A glutamine projecting from a helix marked the centre of the binding site on the target, a bacterial BolA family transcriptional regulator. The binder was an antibody Fv, numbered here sequentially along each chain. All structures and binding effects were evaluated computationally, and none was measured.

Target sequence: MSLENKIIQQLQQFSPIHLRVDNESDMHAGPPNRETHFRVEMVAEAFQGLSRVGRHQLIYGLFGDDFQAGLHALSLHLYAPDEWQGHAPQSPQCAGNH

Starting design: VH: QVQLQQSGPGLVKPSGTLSLTCAVSGASIEPGVLWSWVRQSPGRGLEWIGGIFVDGVTEYSPSLKSRVTMSVDQPKNQFSLHLTSVTAADTAVYYCARAILALGYWGQGTLVTVSS VL: DIQLTQSPSSLSVSVGDRVTITCRASQAINNNIAWYQQKPGKAPKLLLYAAPNLQSGVPSRFSGSGSGTDFTLTISSLQPEDFATYYCQHYLDPKFFGGGTKVEIK

This is the structural model for those sequences.
Amino acid sequence: MSLENKIIQQLQQFSPIHLRVDNESDMHAGPPNRETHFRVEMVAEAFQGLSRVGRHQLIYGLFGDDFQAGLHALSLHLYAPDEWQGHAPQSPQCAGNH
Amino acid sequence: QVQLQQSGPGLVKPSGTLSLTCAVSGASIEPGVLWSWVRQSPGRGLEWIGGIFVDGVTEYSPSLKSRVTMSVDQPKNQFSLHLTSVTAADTAVYYCARAILALGYWGQGTLVTVSS
Amino acid sequence: DIQLTQSPSSLSVSVGDRVTITCRASQAINNNIAWYQQKPGKAPKLLLYAAPNLQSGVPSRFSGSGSGTDFTLTISSLQPEDFATYYCQHYLDPKFFGGGTKVEIK
């Protein structure tokens, strides 16, 4: 199972209202087909009443082993349902030849 | 083996700034870890001060938020606590800690006394 | 704010006793409770979190349970090295520690 699919599968446990997982590894130097950089945009009831750190803890806690095994970055854009307006800021892109 | 080694002065004058540094060995400062500070005093017990992820996402205890900052120095593999405008009520043993969820690894503790 | 009240504040027990320590939250919370052991002059040591997740190297005589507002730490058969002060913590939002329970030799 790819890390992208693992991330998507693990995050389903929160029954997200909205979930988008983007592999951003190609925005960084390295071999093709890497799974090193991801962006997560997610809306879930579980985030209601949590601080930004609390939301990050819930999500990062699922992927501790993956950070040891080559995951370099997991950019999190996490919203409670009452905060969601249909989109979130995109991750900054690296300048490059893609 | 992950180890956390604290450094910083143990005596701070009233209205001064408490500054502590935690050096991490046996692991790199990495994504997904909440690098945390806790203090302990006889009157208030254990109190969570705040935490920081390597990307700069931070949270501070509401009671200390106006006086506290934290930072990560990734090249030195260290993270730091600054608490301004200290009073005798800030006298405590200060601990750094490493948390994915709970505080799994702790520094040795630094007694900081606020006294003229 | 979620407040955590530990009980008892202290207890006197013998080696081999079954020990139960309670942590009560002022509001219903998820299973985001951790338990720590602290000996005099030492940093706290994580025992377990979000029961039943034991920290590596922690003996199986330690266990946690609970839901809603009431959470417990159990030591099934107290050993000499288990005399210490025990703290609960809500480690999500808001982050609070309980007041501690001192476990003393009878």

In the starting model, that glutamine, target Gln57, formed hydrogen bonds with light-chain Lys95 and the backbones of light-chain Tyr91 and heavy-chain Leu101. The light chain covered the start of the helix, near target Leu50 and Ser51, while the heavy chain extended from target Val53 past Tyr60 to Phe67. Each candidate was compared with the parent sequence, the best design at that point.

The first candidate carried isoleucine in place of heavy-chain Leu34 and phenylalanine in place of heavy-chain Ile100. Its predicted interface was far less stable. In the parent, the CDR-H1 leucine lay against target Val53 and Gln57, and the CDR-H3 isoleucine against target Gly61. The candidate could not be placed reliably, and this comparison alone did not separate the mutations.

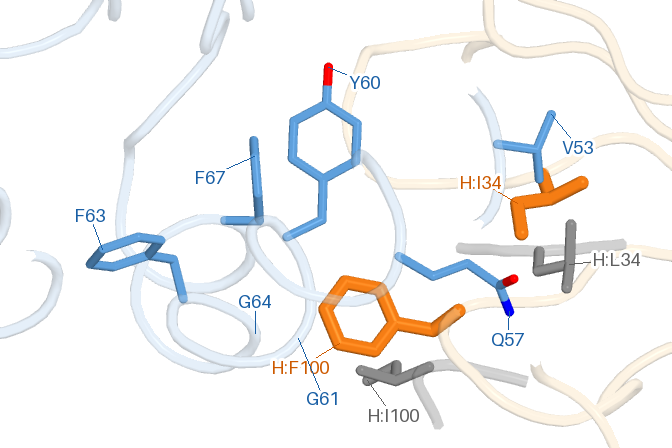
Isoleucine at heavy-chain 34 and phenylalanine at heavy-chain 100 near target Val53, Gln57, Tyr60 and Gly61, with old side chains gray, new ones orange and target residues blue. Dashes in these pictures mark polar contacts in a single prediction; the text counts only contacts that most of the models share.

Glutamine in place of heavy-chain Glu30, together with phenylalanine in place of light-chain Tyr91, greatly loosened the predicted hold on the target. The glutamate had hydrogen-bonded to target Gln68, and the tyrosine backbone to target Gln57. Removing just a charge and a hydroxyl left no dependable binding mode, and either loss could have been responsible.

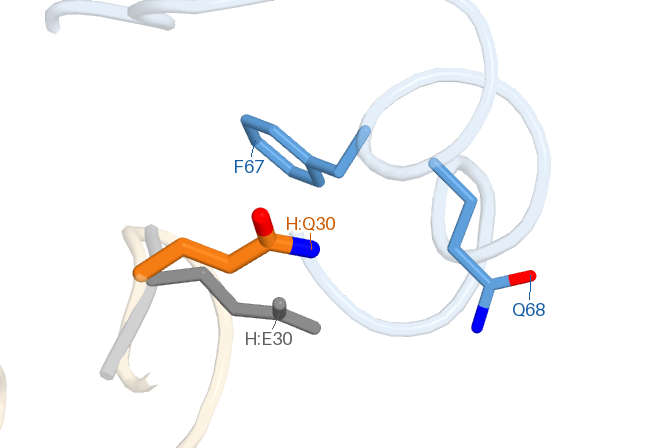
Glutamine in place of heavy-chain Glu30, near target Phe67 and Gln68.

With leucine in place of heavy-chain Ile100, the candidate was predicted to associate about as readily as the parent. The leucine kept the contact with target Gly61 and reached Gly64, while light-chain Leu92 lost touch with target Leu58. Rearranging an aliphatic side chain of the same size apparently offered no net gain.

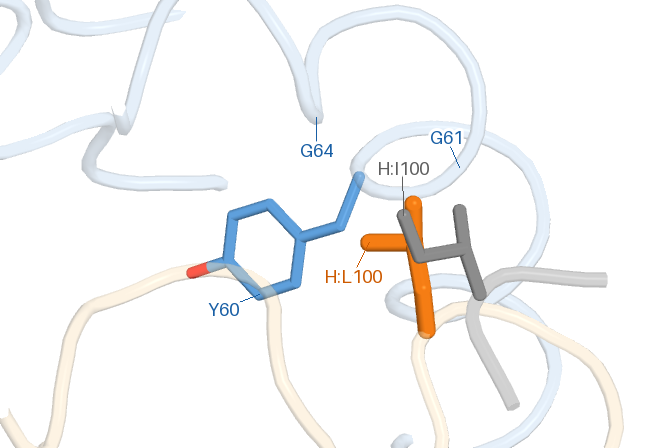
Leucine in place of heavy-chain Ile100, near target Tyr60, Gly61 and Gly64.

Tyrosine in place of heavy-chain Glu30 seemed to leave predicted affinity intact. Packing against target Gln68 replaced the hydrogen bond to it, and light-chain Leu92 again left target Leu58. Neither that bond nor the negative charge therefore appeared essential.

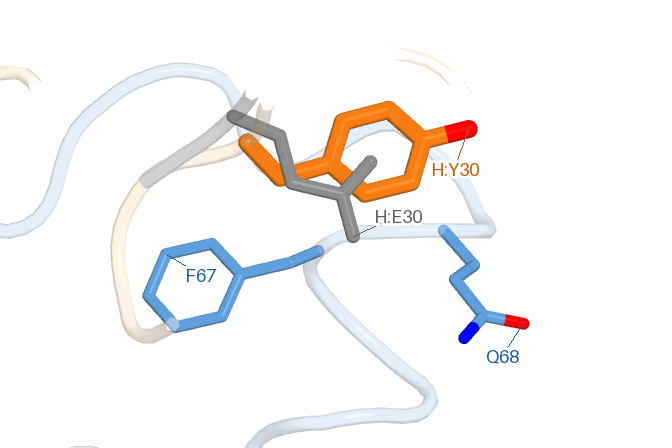
Tyrosine in place of heavy-chain Glu30, beside target Phe67 and Gln68.

Given asparagine in place of light-chain Leu92, the candidate was expected to fall far short of the parent in binding. This CDR-L3 leucine had rested on target Leu50, Gly54, Gln57 and Leu58, and without it no reliable complex emerged. A polar amide was probably a poor substitute on this largely nonpolar patch.

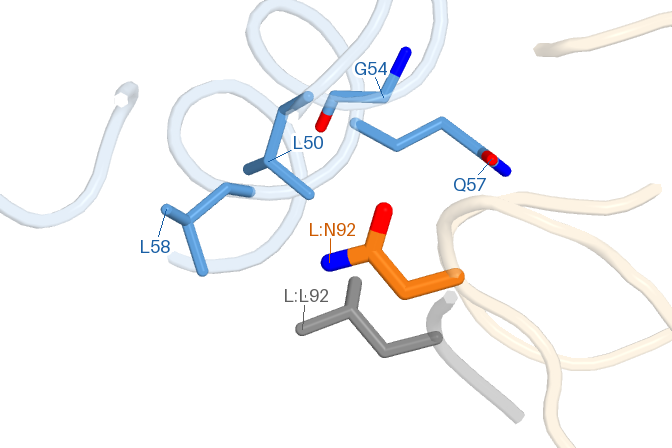
Asparagine in place of light-chain Leu92, with target Leu50, Gly54, Gln57 and Leu58.

With phenylalanine in place of heavy-chain Ile100, now on its own, the modelled interface was more stable. Where isoleucine had met only target Gly61, the ring covered Tyr60, Gly61 and Gly64. Glycines leave a flat stretch of helix exposed, which plausibly suited a broad ring that could also reach the tyrosine, as leucine had not. This candidate became the parent sequence, and its result pointed to isoleucine at heavy-chain 34 as the liability in the first candidate.

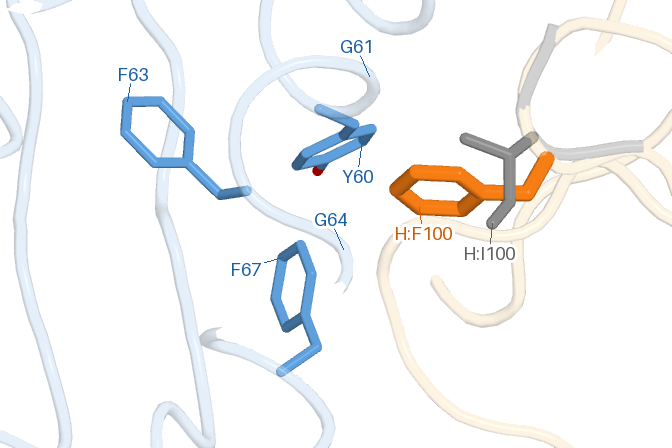
Phenylalanine in place of heavy-chain Ile100, near target Tyr60, Gly61, Gly64 and Phe67.

Isoleucine in place of heavy-chain Phe53, combined with histidine in place of heavy-chain Thr58, left the computed hold far looser. Both lay in CDR-H2. The phenylalanine had spanned target Val53, His56 and Tyr60, whereas isoleucine missed Val53. Heavy-chain 58 only grazed target Val53 before and after. Loss of the ring was a plausible cause, but it was not isolated.

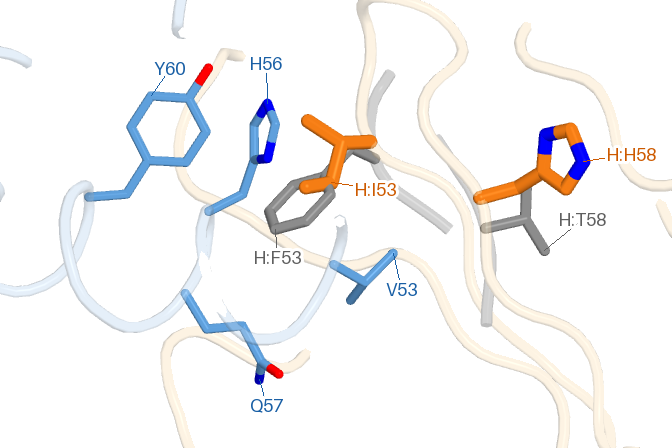
Isoleucine at heavy-chain 53 and histidine at heavy-chain 58, with target Val53, His56, Gln57 and Tyr60.

A candidate with isoleucine in place of heavy-chain Glu59 was predicted to associate much less readily. The CDR-H2 glutamate had hydrogen-bonded to target Ser51 while lying against Val53. The candidate's position on the target was uncertain, but an isoleucine side chain cannot accept that bond, suggesting that polar pairing mattered here.

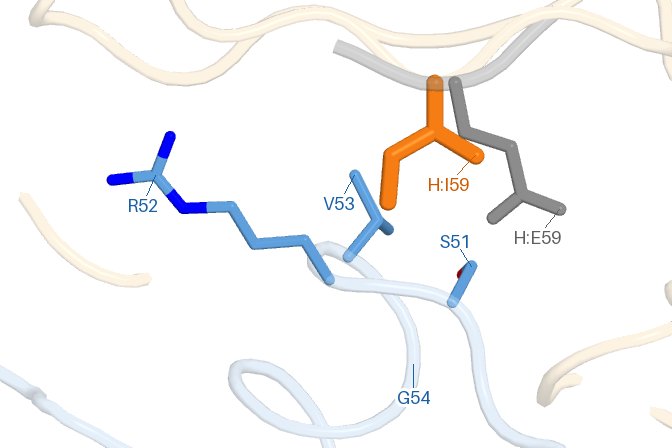
Isoleucine in place of heavy-chain Glu59, overlaid on the parent's pose, near target Ser51, Arg52 and Val53.

Aspartate in place of light-chain Leu92 appeared to diminish predicted affinity sharply. The leucine had covered target Leu50, Gly54 and Gln57 in this parent, and the candidate had no well-defined binding mode. As with asparagine, the likely cost was shielding a polar group from water against a mostly nonpolar surface.

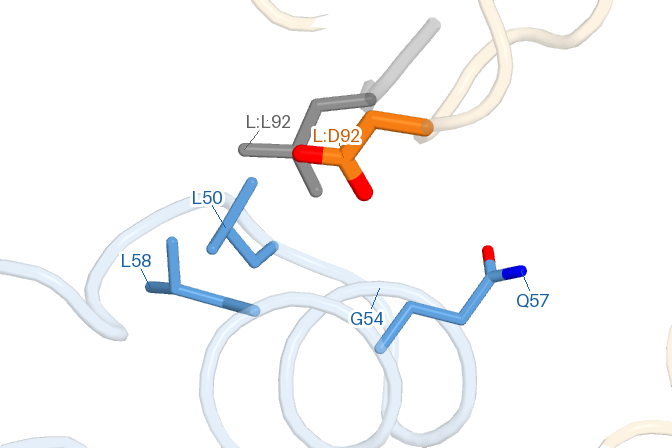
Aspartate in place of light-chain Leu92, with target Leu50, Gly54, Gln57 and Leu58.

Given serine in place of heavy-chain Gly32 and arginine in place of light-chain Leu92, the candidate was expected to bind far more weakly than the parent. The glycine had only brushed target Tyr60 and Phe67, while the leucine had occupied the patch at target Leu50. No trustworthy complex was obtained. The result matched the other polar replacements of the leucine, although the serine may have contributed.

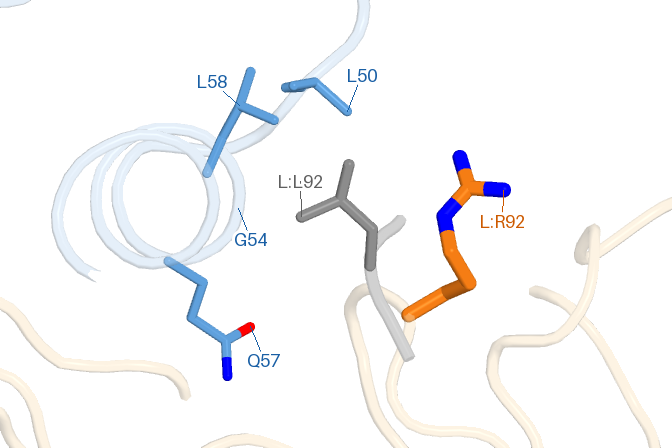
Arginine in place of light-chain Leu92, with target Leu50, Gly54, Gln57 and Leu58.

Histidine in place of heavy-chain Gly32 gave an interface predicted to be more stable. The new CDR-H1 ring packed against target Tyr60 and Phe67, probably filling space that glycine had left empty beside these aromatics. Heavy-chain Pro31 also reached target Ala73, while the backbone bond from light-chain Tyr91 to target Gln57 disappeared. The mutation was carried forward alongside heavy-chain Phe100.

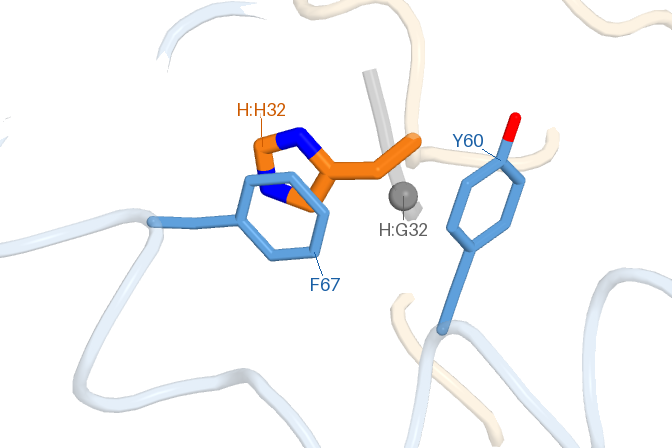
Histidine in place of heavy-chain Gly32, beside target Tyr60 and Phe67.

Tyrosine in place of heavy-chain Leu34 made the modelled hold much looser. Both residues met target Val53, and the light-chain Tyr91 bond returned, but heavy-chain Pro31 and Leu101 lost their packing on target Ala73 and Gln57, respectively. The bulkier side chain may have displaced neighbouring loops from a space that fitted leucine closely.

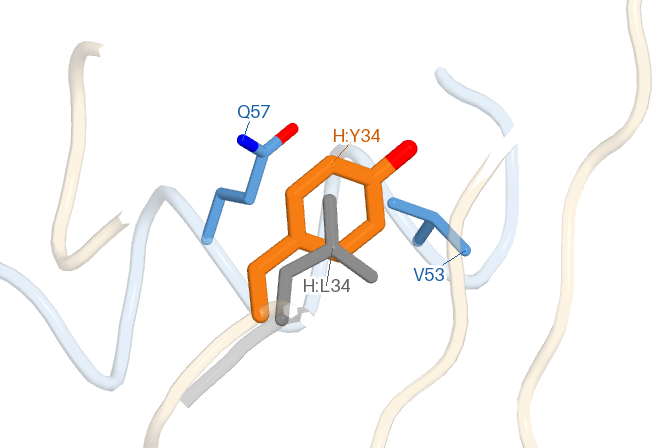
Tyrosine in place of heavy-chain Leu34, near target Val53 and Gln57.

With leucine in place of heavy-chain Pro31, association was predicted to occur about as readily as before. Contact spread from target Ala73 to Leu74 and Ser75, and the light-chain Tyr91 bond reappeared. The added contacts did not explain the unchanged outcome, and the mutation was not retained.

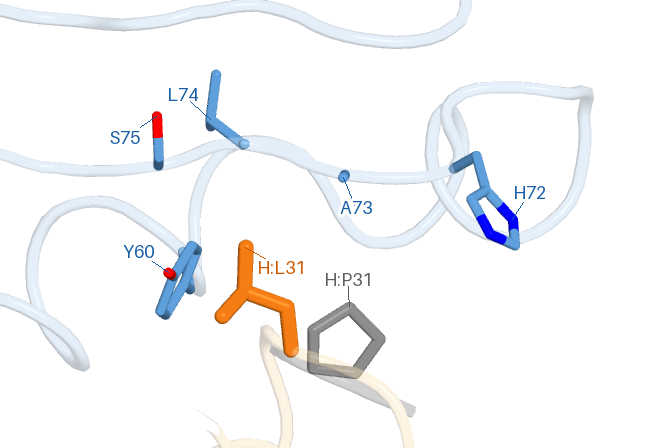
Leucine in place of heavy-chain Pro31, near target Ala73, Leu74 and Ser75.

Leucine in place of heavy-chain Pro31, paired with threonine in place of light-chain Lys95, seemed to preserve predicted affinity. The leucine now met target Ser75 rather than Ala73, and the short threonine lost the lysine's hydrogen bond to target Gln57. Light-chain Leu92 also left target Gly54. The lysine thus looked dispensable, although bonds gained from heavy-chain Asp55 to target His56 and from light-chain Tyr91 to target Gln57 may have compensated.

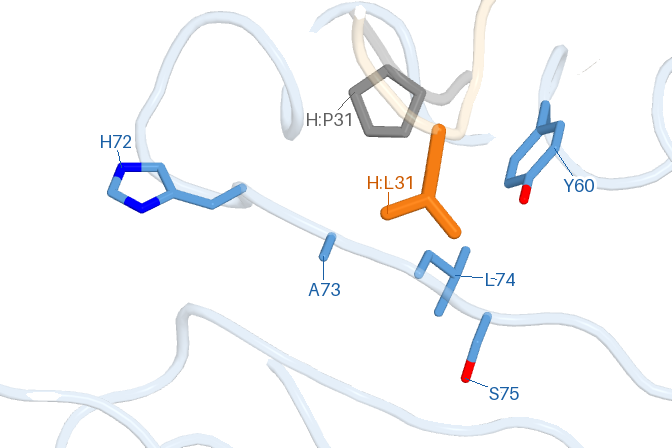
Leucine in place of heavy-chain Pro31, with target Tyr60 and the stretch from His72 to Ser75.

Given threonine in place of heavy-chain Phe53, the candidate was expected to bind much more weakly than the parent. Threonine made no lasting contact where the ring had bridged target Val53, His56 and Tyr60, and heavy-chain Pro31, Val57 and Leu101 also lost packing. Like the earlier isoleucine, it was probably too small to span successive turns of the helix.

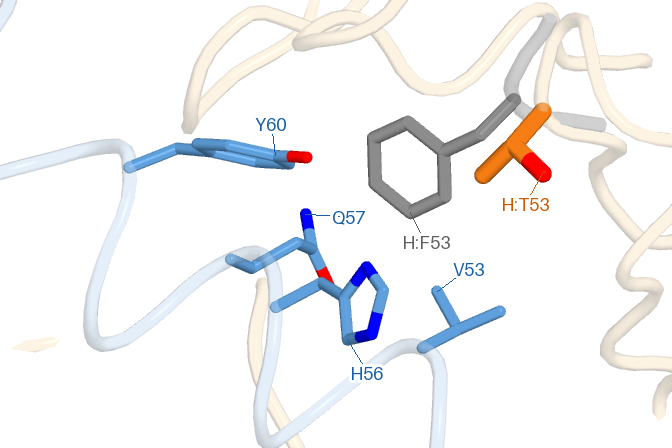
Threonine in place of heavy-chain Phe53, with target Val53, His56, Gln57 and Tyr60.

After phenylalanine was put in place of heavy-chain Leu34, the computed interface was less stable, though the drop was smaller than with tyrosine. Contact with target Val53 persisted, but heavy-chain Pro31 lost target Ala73. With both rings and the beta-branched isoleucine disfavoured, the position appeared to select for leucine's shape rather than hydrophobicity alone.

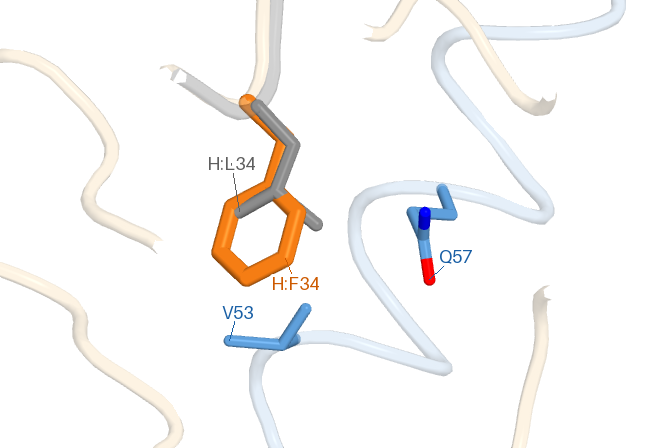
Phenylalanine in place of heavy-chain Leu34, near target Val53 and Gln57.

Methionine in place of heavy-chain Ile29, together with histidine in place of heavy-chain Leu101, tightened the predicted hold. Neither residue at heavy-chain 29 made steady contact with the target. The CDR-H3 histidine gave up leucine's packing on target Gln57, but stayed against target Gly61 and hydrogen-bonded to its backbone. Heavy-chain Leu34 and light-chain Tyr91 re-engaged target Gln57, while heavy-chain Pro31 left target Ala73. The new bond to exposed backbone was a plausible source of the gain, though an indirect effect of methionine could not be excluded. Both mutations entered the parent sequence.

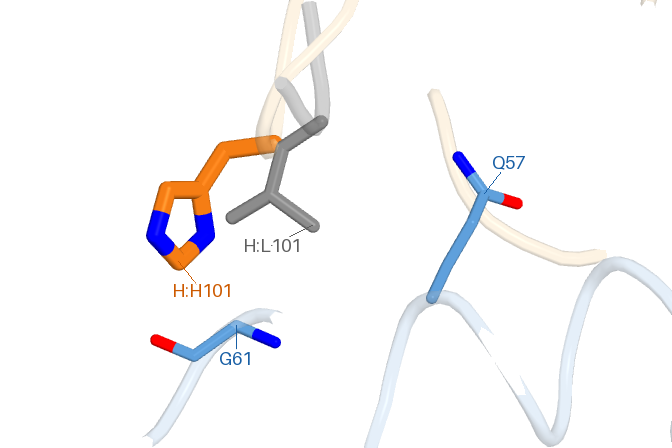
Histidine in place of heavy-chain Leu101, near target Gln57 and Gly61.

With leucine in place of light-chain Tyr91, the candidate was predicted to associate far less readily. The backbone bond to target Gln57 gave way to marginal contact. Heavy-chain His101 also lost its bond to target Gly61, and light-chain Leu92 left target Gly54 and Gln57. Because an earlier parent had improved without that Gln57 bond, the tyrosine side chain probably mattered by supporting the surrounding loops. The earlier candidate containing phenylalanine here was compatible with a role for the hydroxyl too.

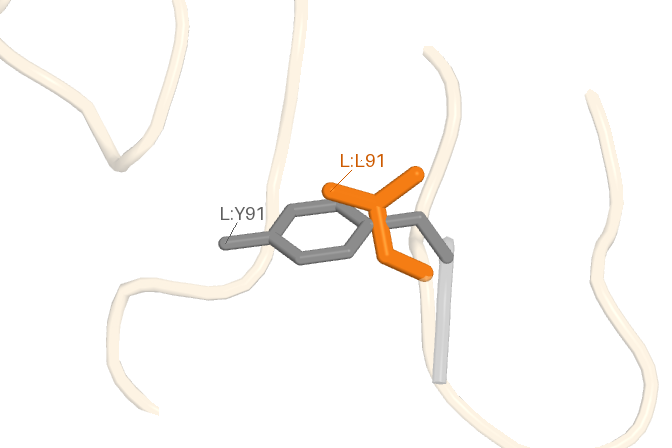
Close-up of leucine in place of light-chain Tyr91.

The best design overall carried heavy-chain Met29, His32, Phe100 and His101 with an unchanged light chain. It had a confidently modelled interface and was predicted to bind far better than the starting design.

Final design: VH: QVQLQQSGPGLVKPSGTLSLTCAVSGASMEPHVLWSWVRQSPGRGLEWIGGIFVDGVTEYSPSLKSRVTMSVDQPKNQFSLHLTSVTAADTAVYYCARAFHALGYWGQGTLVTVSS VL: DIQLTQSPSSLSVSVGDRVTITCRASQAINNNIAWYQQKPGKAPKLLLYAAPNLQSGVPSRFSGSGSGTDFTLTISSLQPEDFATYYCQHYLDPKFFGGGTKVEIK

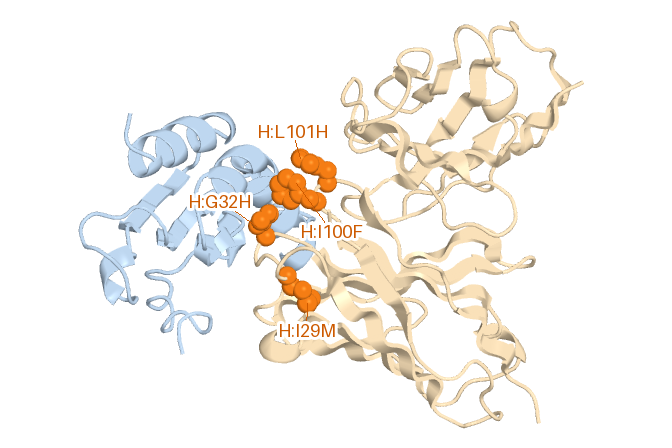
The whole final complex, with the target pale blue, the binder pale orange and side chains differing from the start shown as orange spheres.

Taken together, the predictions favoured aromatic rings around target Tyr60: phenylalanine at heavy-chain 53 along the helix, phenylalanine at heavy-chain 100 over target Gly61 and Gly64, and histidine at heavy-chain 32 beside target Phe67. They favoured leucine at heavy-chain 34 against target Val53 and at light-chain 92 against target Leu50, with tyrosine kept at light-chain 91 near target Gln57. The preferred polar partners were glutamate at heavy-chain 59 for target Ser51 and, tested only alongside Met29, histidine at heavy-chain 101 for the target Gly61 backbone. Heavy-chain Val57 and light-chain Asp93 also contacted the start of the helix but were never varied.

Heavy-chain 30 and 31 and light-chain 95 tolerated some change without predicted benefit. The predictions argued against polar or charged residues at light-chain 92, rings or beta-branching at heavy-chain 34, smaller side chains at heavy-chain 53 or light-chain 91, and a nonpolar replacement for heavy-chain Glu59.